# Reading a nanobody interface on a SnoaL-like domain, swap by swap

Target, a SnoaL-like domain-containing protein from Betaproteobacteria (possibly one domain of it): MNLMVTIPQHGKAGELHDMRTFLADVDQFFVIEAWRVQVEECLGEGALSIEKRSGADATMSDREFRAAYEGIYQTIDGSFVGMQGGVQKCSLLAVDSTCWEISGSVEFERHMVSRYGSWPTTR

Starting binder, a 119-residue nanobody: QVQLVESGGGLVQPGGSLRLSCAASGSISSMALMGWYRQAPGEQRESVASMFRRGLINYADSVKGRFTISRDNAKNTVALQMNSLKPEDTAVYYCHALEVRGYSGTNYWGQGTQVTVSS

The two are predicted to dock like this:
């Protein structure tokens, strides 16, 4: 029984998939007005500012989030909840630098697995 | 493989409290993520609370301030303390754990425990 989908952080060529990658995917399915962001550790330009915000008020407008996360190429552990009208529409969790646990609509979840593969991959 | 077994569900009045427990058949200290999901009849499943190995804890907005997730590594249990319960909290609650080994791993789910909040 699966109550969400899991996708890898790394693509087949070793490229990293993170929120700056996924925002275009999110846009196909949702109108997100604000993000609740909680990040333990991330890497990239602006990482310290993002990590510091997570210890205070973690909610950002969508515009603020996109600007803040533009330079972040990997989230080690973090939580990103997309909201419209105060209602949660999607949730993306980066786990242990390895995978993303993703929930939202069935259509969104299927899209994410189709585009990024399921984790762990069958080998 | 790890088995997860939930307990502590039941019927409670609005405003009441319940404590859910999840017992794991193996060590939970190796789990990258542990948490609770819930699903009510006819609804999509919802993350309720999650706890990362490194200490990050996330709650759904609808339960924040009322629910507390905790773990006891020595007893291999994860608990969900649910206070100020509302009829909207009525659902089957599932324990979840994510084990990571390199770029591989496994999601584990319990069978679920029913929580009913009704006067």
């Amino acid at each position: 029984m699966n109550l969400m989908v899991t996708i890898p952080q790394h693509g087949k060529a070793g490229e990293l998939h993170d929120m700056r990658t996924f925002l275009a995917d999110v846009d196909q399915f949702f109108v997100i007005e604000a993000w609740r962001v909680q990040v333990e550790e991330c890497l990239g330009e602006g990482a310290l500012s993002i990590e510091k915000r997570s210890g205070a008020d973690a909610t950002m407008s969508d515009r603020e989030f996109r600007a803040a996360y533009e330079g972040i190429y990997q989230t080690i552990d973090g939580s990103f909840v997309g909201m419209q009208g105060g209602v949660q529409k999607c949730s993306l969790l980066a786990v242990d630098s390895t995978c993303w646990e993703i929930s939202g609509s069935v259509e969104f979840e299927r899209h994410m697995v189709s585009r990024y593969g399921s984790w762990p991959t069958t080998r | 493989q790890v088995q997860l077994v939930e307990s502590g569900g039941g019927l409670v009045q609005p405003g009441g409290s319940l404590r859910l427990s999840c017992a794991a058949s193996g060590s939970i200290s190796s789990m990258a993520l542990m948490g609770w999901y819930r699903q009510a009849p006819g609804e999509q499943r919802e993350s309720v609370a999650s706890m990362f190995r490194r200490g990050l804890i996330n709650y759904a907005d609808s339960v924040k301030g009322r629910f507390t997730i905790s773990r006891d590594n020595a007893k291999n249990t994860v608990a969900l303390q649910m206070n100020s319960l509302k009829p909207e909290d009525t659902a089957v609650y599932y324990c979840h754990a994510l084990e990571v080994r390199g770029y591989s791993g496994t999601n584990y789910w319990g069978q679920g425990t029913q929580v009913t909040v009704s006067s």

Numbering simply runs along each chain as shown, so don't expect standard antibody numbers. Structures and effects alike are computed, not measured: every effect reported here rests on how a structure prediction model rates the interface.

The site is mostly the face of a strand sheet, plus some loops. It mixes greasy spots such as the target's V95 with acids such as E41, D77, D96 and E101, and the target's W119 sits at one edge. In the starting binder, L33 (CDR1), F52 (CDR2) and L98 (CDR3) all rest against V95. R53 and R54 in CDR2 form salt bridges with the target's D96 and E41. Further along CDR2, L56 covers Q38 and G78, and N58 hydrogen-bonds to S79. In CDR3, V100 sits on T98, Y103 holds W119 through a backbone hydrogen bond, and N107 hydrogen-bonds to T6.

Each mutant below carries several swaps and is compared with the template, meaning the best design so far.

## The CDR2 arginines and the V95 patch

Versus the template, R54->T + L98->F + Y103->K is predicted to bind far worse, so the starting binder stays the template. R54 gives up its salt bridge with the target's E41, and T54 only rests against E40. F98 still covers V95 and E101, while K103 touches W119 but loses the backbone hydrogen bond. The missing positive charge beside an acidic strand is a plausible part of the cost.

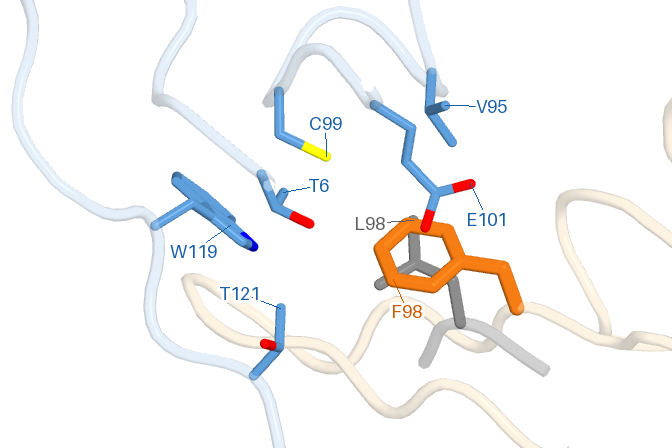
Close-up of L98->F, with the old side chain in gray, the new one in orange and the target's T6, V95, C99, E101, W119 and T121 in blue. Each close-up shows one of several predicted models, with close polar atoms joined by dashes; a bond that most other predictions lack is treated as absent in the text.

Evaluated S50->L + I57->N + Y59->F. This binder is predicted to bind more strongly than the template and replaces it. The swapped CDR2 positions don't show why: L50 grazes the target's L93 just as S50 did, and positions 57 and 59 lose backbone hydrogen bonds to Q38 and R36. The gains lie elsewhere, with Y37 now hydrogen-bonding to E101 and R54 reaching I76. Which swap brings them is unresolved.

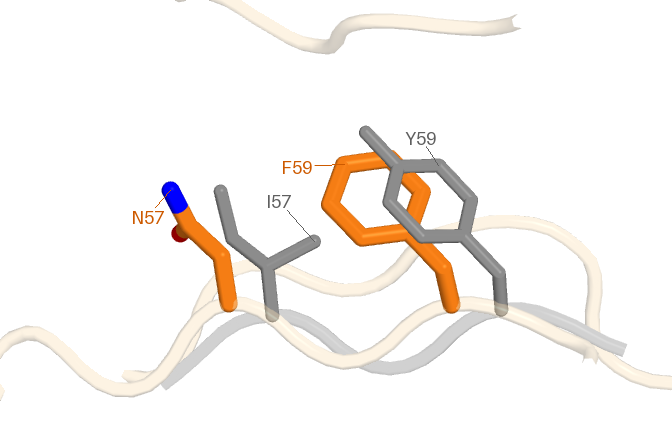
Close-up of I57->N and Y59->F, where no target residue is close enough to be drawn.

As far as binding the target goes, G55->R + L98->A + G105->Q is predicted to be strongly detrimental, and the template stands. There, L98 covers the target's C99, E101 and W119, G105 grazes W119 and P120, and G55 has no lasting contact. The model can't settle on a placement for the mutant, so there are no new contacts to read. Alanine is probably too small to replace L98's greasy surface, but the two bulkier glycine replacements may matter as well.

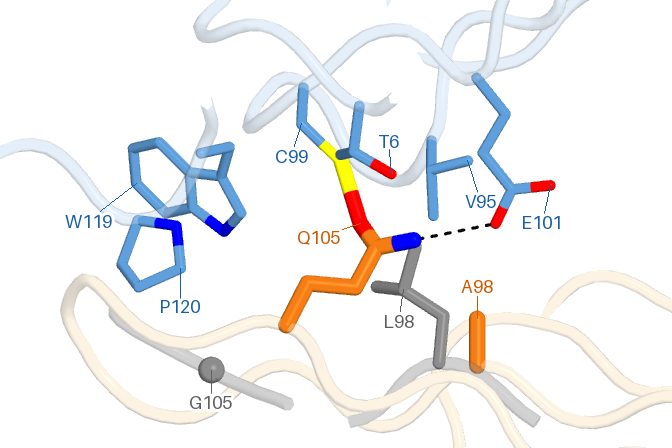
Close-up of L98->A and G105->Q, with the target's T6, V95, C99, E101, W119 and P120.

Versus the template, F52->H + R53->H + R54->K is predicted to bind far worse and is dropped. H52 hydrogen-bonds to the target's D77 but leaves V95. H53 loses the salt bridge with D96. K54 pairs with E41, whereas R54 was bridging both D77 and D96. The likely problem is that fewer of the target's acids are answered by a positive charge, though the loss of F52 can't be separated from that.

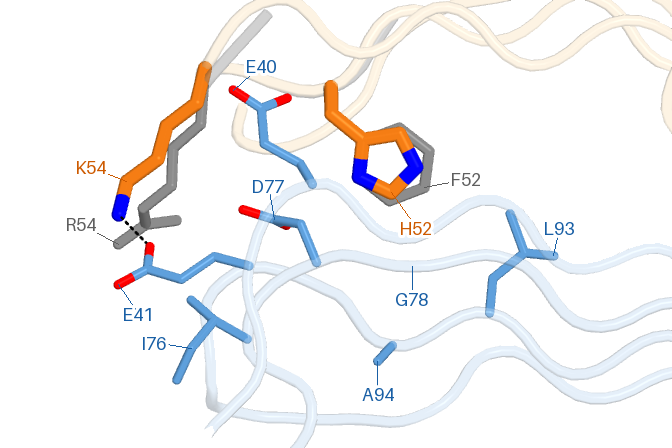
Close-up of F52->H and R54->K, with the target's E40, E41, I76, D77, G78, L93 and A94.

## The greasy center and its glycine neighbors

Evaluated N57->I + V100->I + N107->H. This binder is predicted to bind about as strongly as the template, which is kept. I57 regains the backbone hydrogen bond to the target's Q38, I100 sits on T98 and W119 just as valine did, and H107 hydrogen-bonds to T6. Against that, F52 loses V95 and H96 loses E101. Small gains and losses may simply cancel.

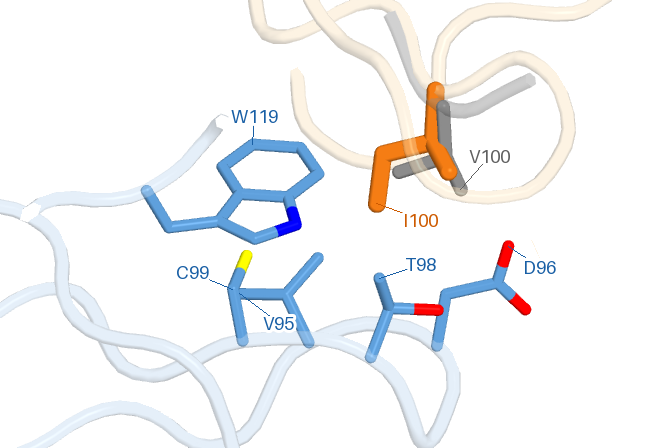
Close-up of V100->I, with the target's V95, D96, T98, C99 and W119.

As far as binding the target goes, L50->Y + G55->R + L98->Y is predicted to be strongly detrimental, so the template is unchanged. No reliable placement emerges for this mutant. What is at stake is mainly L98's cover over the target's C99, E101 and W119. Tyrosine is larger and more polar than leucine and may not fit there, but R55 also featured in an earlier failed mutant, so the blame is shared.

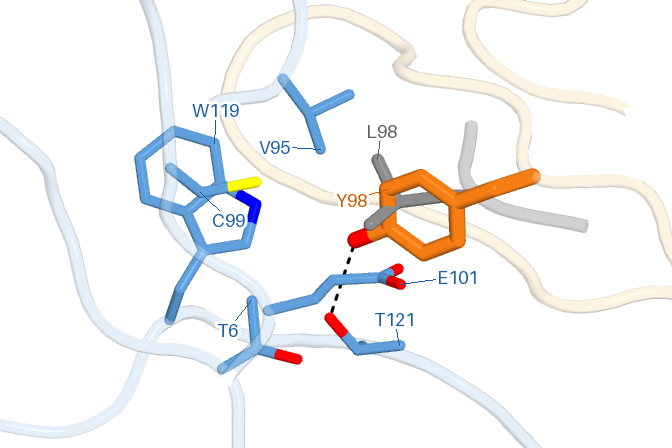
Close-up of L98->Y, with the target's T6, V95, C99, E101, W119 and T121.

Versus the template, L33->S + H96->D + L98->I is predicted to bind far worse and goes no further. In the template, L33 rests on the target's V95, while H96 hydrogen-bonds to E101. The mutant's position is too uncertain to interpret. One likely factor is D96 in the binder, which would bring a negative charge toward the target's own negative E101.

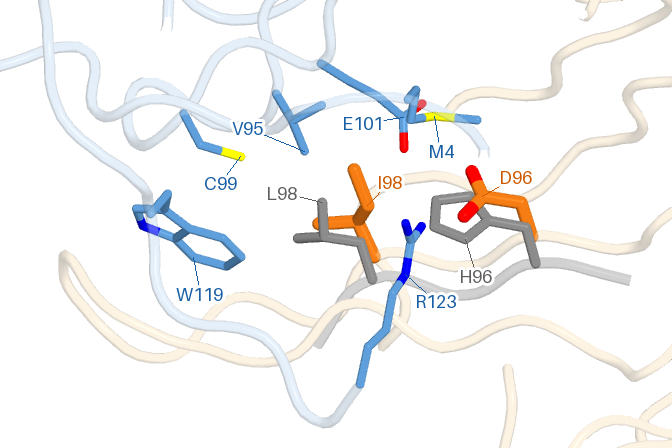
Close-up of H96->D and L98->I, with the target's M4, V95, C99, E101, W119 and R123.

Evaluated L33->G + L56->A + G105->E. This binder is predicted to bind much more weakly than the template, which remains in place. L33 has been covering the target's V95 and L56 its Q38, with G105 brushing W119 and P120. The model finds no dependable arrangement for the replacements. Trimming two leucines removes a lot of greasy surface, which probably hurts, although E105 could contribute too.

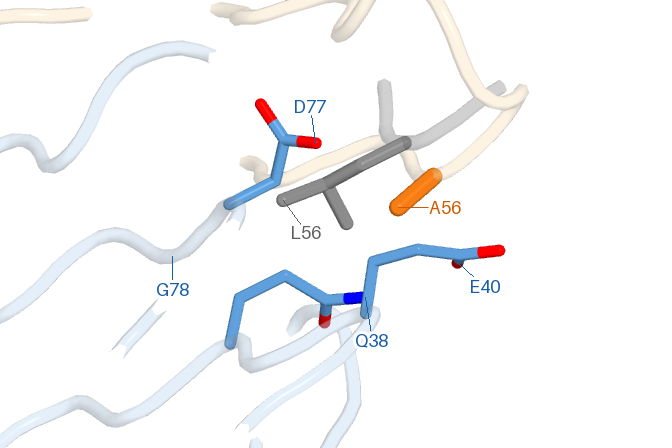
Close-up of L56->A, with the target's Q38, E40, D77 and G78.

## The CDR3 tip along W119

As far as binding the target goes, G102->S + Y103->L + S104->Y is predicted to be detrimental, and the template holds. Y103's backbone hydrogen bond to the target's W119 disappears, and L103 makes no lasting contact. Y104 only grazes W119 and P120, as S104 did. The lost backbone bond is the likeliest cost, but with three neighboring swaps nobody can say which one breaks it.

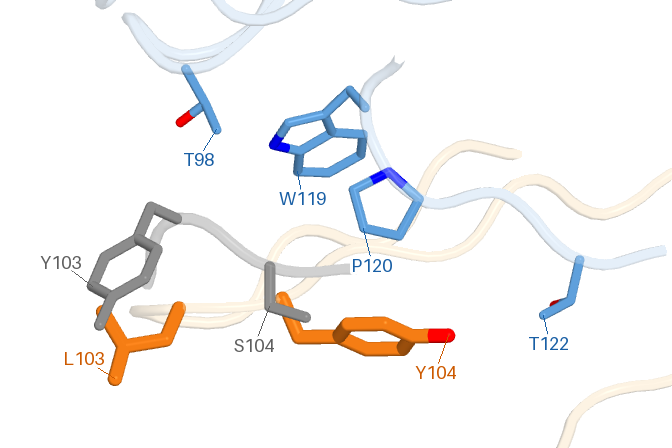
Close-up of Y103->L and S104->Y, with the target's T98, W119, P120 and T122.

Versus the template, N58->F + Y103->R + N107->H is predicted to bind better and becomes the new template. N58 gives up hydrogen bonds to the target's Q38 and S79, and F58 covers S79, V81 and L93 instead. R103 keeps the backbone bond to W119 and adds contact with H10. H107 hydrogen-bonds to T6 and rests on M4 and W119. An aromatic ring suits the greasy V81 and L93, which may be part of the gain.

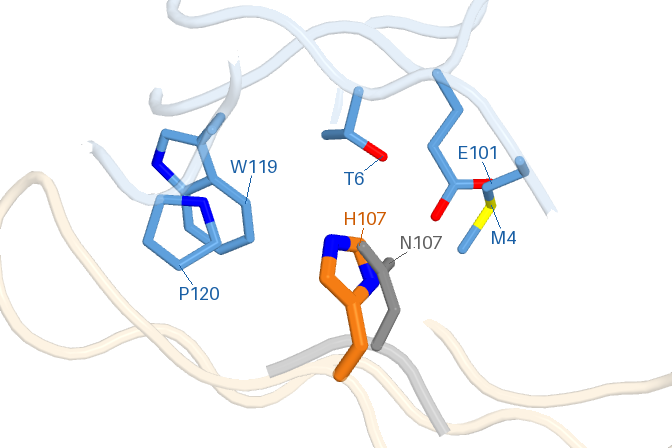
Close-up of N107->H, with the target's M4, T6, E101, W119 and P120.

Evaluated R54->L + V100->I + G105->A. This binder is predicted to bind much more weakly than the template, so it is set aside. I100 stays on the target's T98 and A105 even gains contact with W119. R54, however, was bridging E41, D77 and D96, and L54 holds nothing steadily. Losing that charge is the likeliest cause, though hydrogen bonds from Y37 to E101 and Q44 to E109 vanish too.

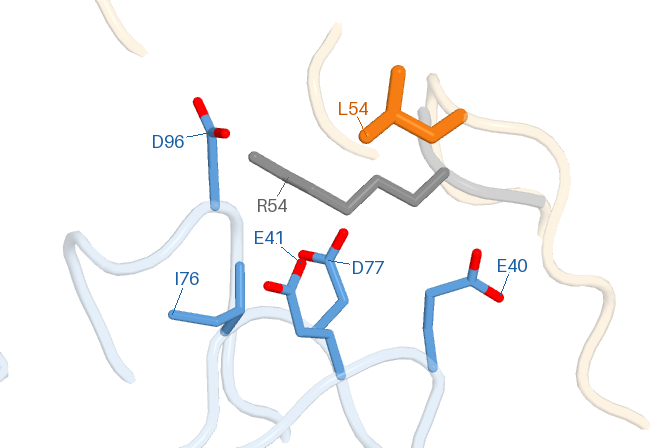
Close-up of R54->L, with the target's E40, E41, I76, D77 and D96.

## The far end of CDR2, and back to L33

As far as binding the target goes, L56->R + F58->M + R103->D is predicted to be detrimental, and the template is retained. The whole binder shifts. R56 touches the target's E40 through a backbone hydrogen bond, not its charged end. M58 moves from V81 and L93 to Q38, V39 and E40, and D103 loses both H10 and the backbone bond to W119. Giving up the greasy patch under F58 probably contributes.

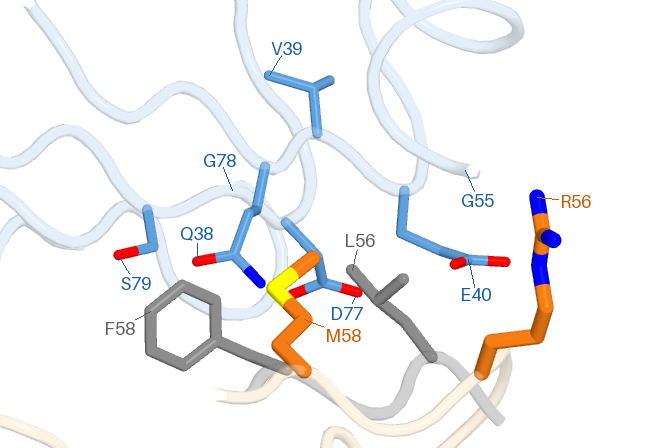
Close-up of L56->R and F58->M, the old binder laid onto the new pose, with the target's Q38, V39, E40, G55, D77, G78 and S79.

Versus the template, L33->K + R53->N + R54->I is predicted to bind far worse and is rejected. The template has R53 bridging the target's D96, R54 bridging E41, D77 and D96, and L33 on V95. No trustworthy contacts can be read for the mutant. Removing two positive charges that face a cluster of acids is a likely reason, with K33 on the greasy V95 a possible second one.

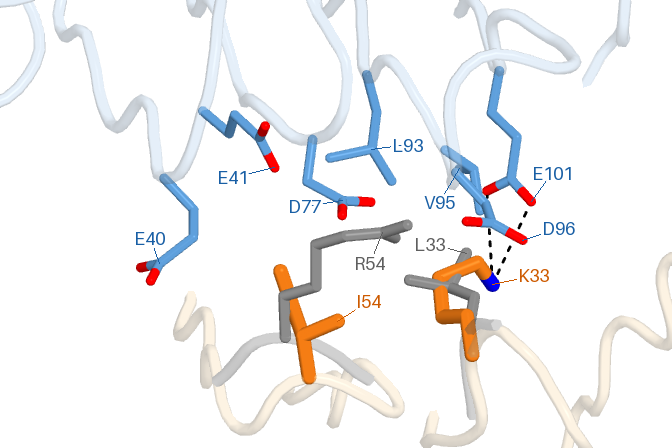
Close-up of L33->K and R54->I, with the target's E40, E41, D77, L93, V95, D96 and E101.

Evaluated L33->I + L50->K + V100->A. This binder is predicted to bind much more weakly than the template, which carries on. That is hard to see at the swapped positions: I33 still rests on the target's V95, K50 gains a salt bridge with E101, and A100 touches T98 and W119. Framework hydrogen bonds from Y37 and Q44 are lost, but the contacts don't really account for so large a drop.

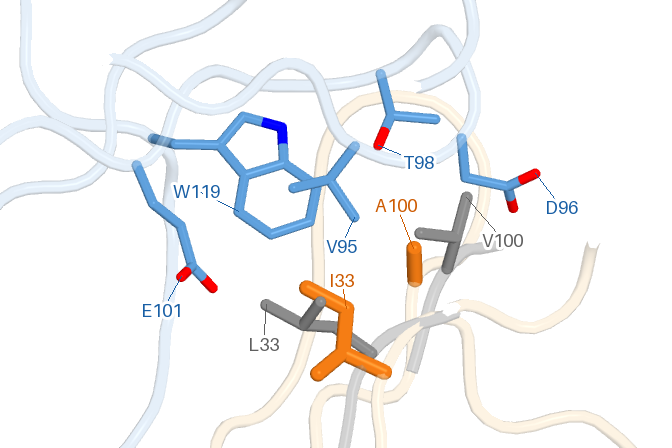
Close-up of L33->I and V100->A, with the target's V95, D96, T98, E101 and W119.

As far as binding the target goes, L50->S + R53->K + R103->L is predicted to be beneficial, and this mutant becomes the template. S50 makes no lasting contact. K53 keeps the salt bridge with the target's D96, as fits a swap of one positive charge for another. L103 keeps both H10 and the backbone bond to W119. F52 also gains L93, and F58 gains S91. No single swap can claim the improvement.

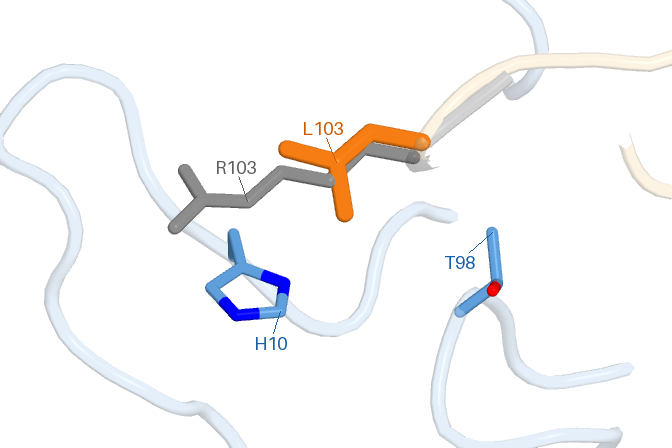
Close-up of R103->L, with the target's H10 and T98.

Versus the template, L33->A + L56->V + G105->L is predicted to bind far worse, so nothing changes. L33 has been sitting on the target's V95 and L56 on Q38 and G78, while G105 grazes W119 and P120. The model is unsure where this mutant sits. Two shortened side chains probably leave greasy contact unfilled, but a bulky L105 at the edge is also a suspect.

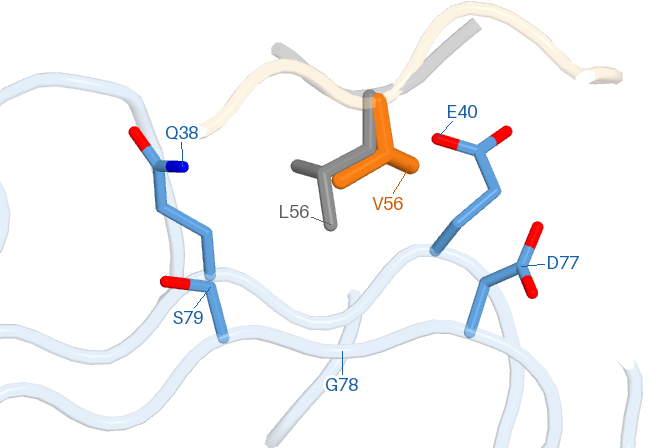
Close-up of L56->V, the variant laid onto the earlier design's pose, with the target's Q38, E40, D77, G78 and S79.

Evaluated L56->Q + F58->R + H96->K. This binder is predicted to bind much more weakly than the template and is discarded. New polar contacts do form: R58 bridges the target's E40, K96 bridges E101, and Q56 makes a backbone hydrogen bond to E40. But R58 abandons V81, S91 and L93, and R54 loses its bridge to E41. The new charge pairs probably don't repay the greasy contact lost at 58.

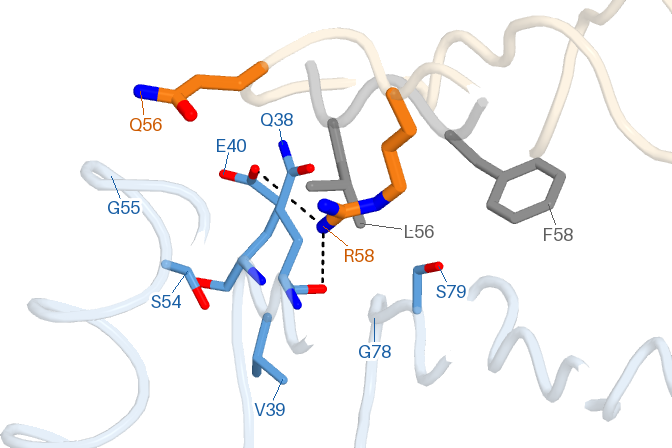
Close-up of L56->Q and F58->R, with the target's Q38, V39, E40, S54, G55, G78 and S79.

As far as binding the target goes, L33->A + F52->R + G102->K is predicted to be strongly detrimental, and the template survives. There, F52 covers the target's D77, L93 and V95, L33 shares V95, and G102 makes a backbone hydrogen bond to T98. The mutant gets no dependable placement. Putting a charge where an aromatic ring covers L93 and V95 is a likely cause, not an isolated one.

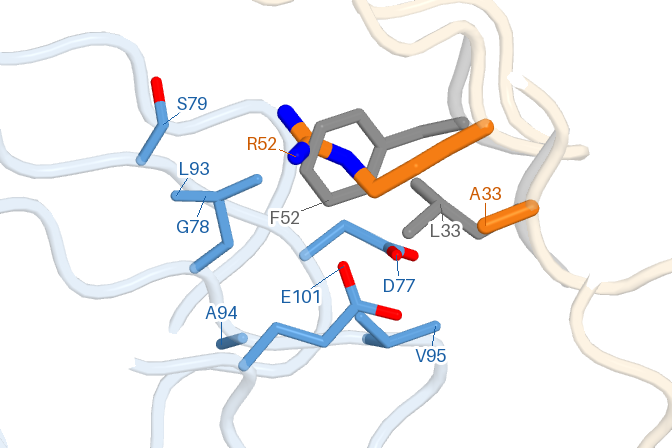
Close-up of L33->A and F52->R, with the target's D77, G78, S79, L93, A94, V95 and E101.

The overall best is therefore the mutant that brought in S50, K53 and L103, predicted to bind far better than the starting binder. Relative to that start, it carries R53->K + I57->N + N58->F + Y59->F + Y103->L + N107->H.

Final binder: QVQLVESGGGLVQPGGSLRLSCAASGSISSMALMGWYRQAPGEQRESVASMFKRGLNFFADSVKGRFTISRDNAKNTVALQMNSLKPEDTAVYYCHALEVRGLSGTHYWGQGTQVTVSS

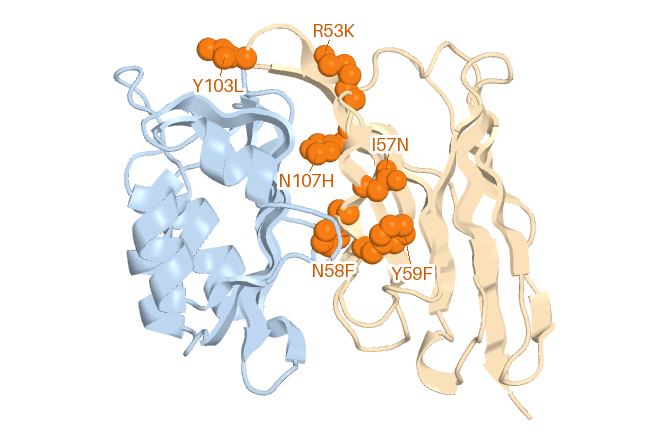
The whole final complex, with the target in pale blue, the binder in pale orange and the side chains that differ from the start as orange spheres.

## What this target wants from a binder

The predictions favor a greasy center framed by positive charge. Keep leucine at 33 and 98 and phenylalanine at 52, around the target's V95, L93 and W119. Every replacement tried there sits in a much weaker mutant, though always alongside other swaps, and I33 kept its contact with V95. Leucine at 56 is favored on similar terms, and phenylalanine at 58 suits V81 and L93 better than methionine or arginine appear to.

Facing the acids E41, D77 and D96, keep arginine at 54; threonine, leucine, isoleucine and even lysine all appear in much weaker mutants. Position 53 also wants a positive charge, and either arginine or lysine can bridge D96.

In CDR3, what seems to matter at 103 is the backbone bond to W119: tyrosine, arginine and leucine can all keep it, but L103 lost it beside S102 and Y104. Glycine is the safer choice at 102 and 105, and histidine at 107 is compatible with good predictions. Position 50 tolerates serine or leucine, and 57 asparagine or isoleucine.

Avoid trimming the central leucines, placing charge on the greasy patch, or trusting a new salt bridge to make up for lost greasy contact. Since the swaps came in groups, treat these as leanings to test one at a time.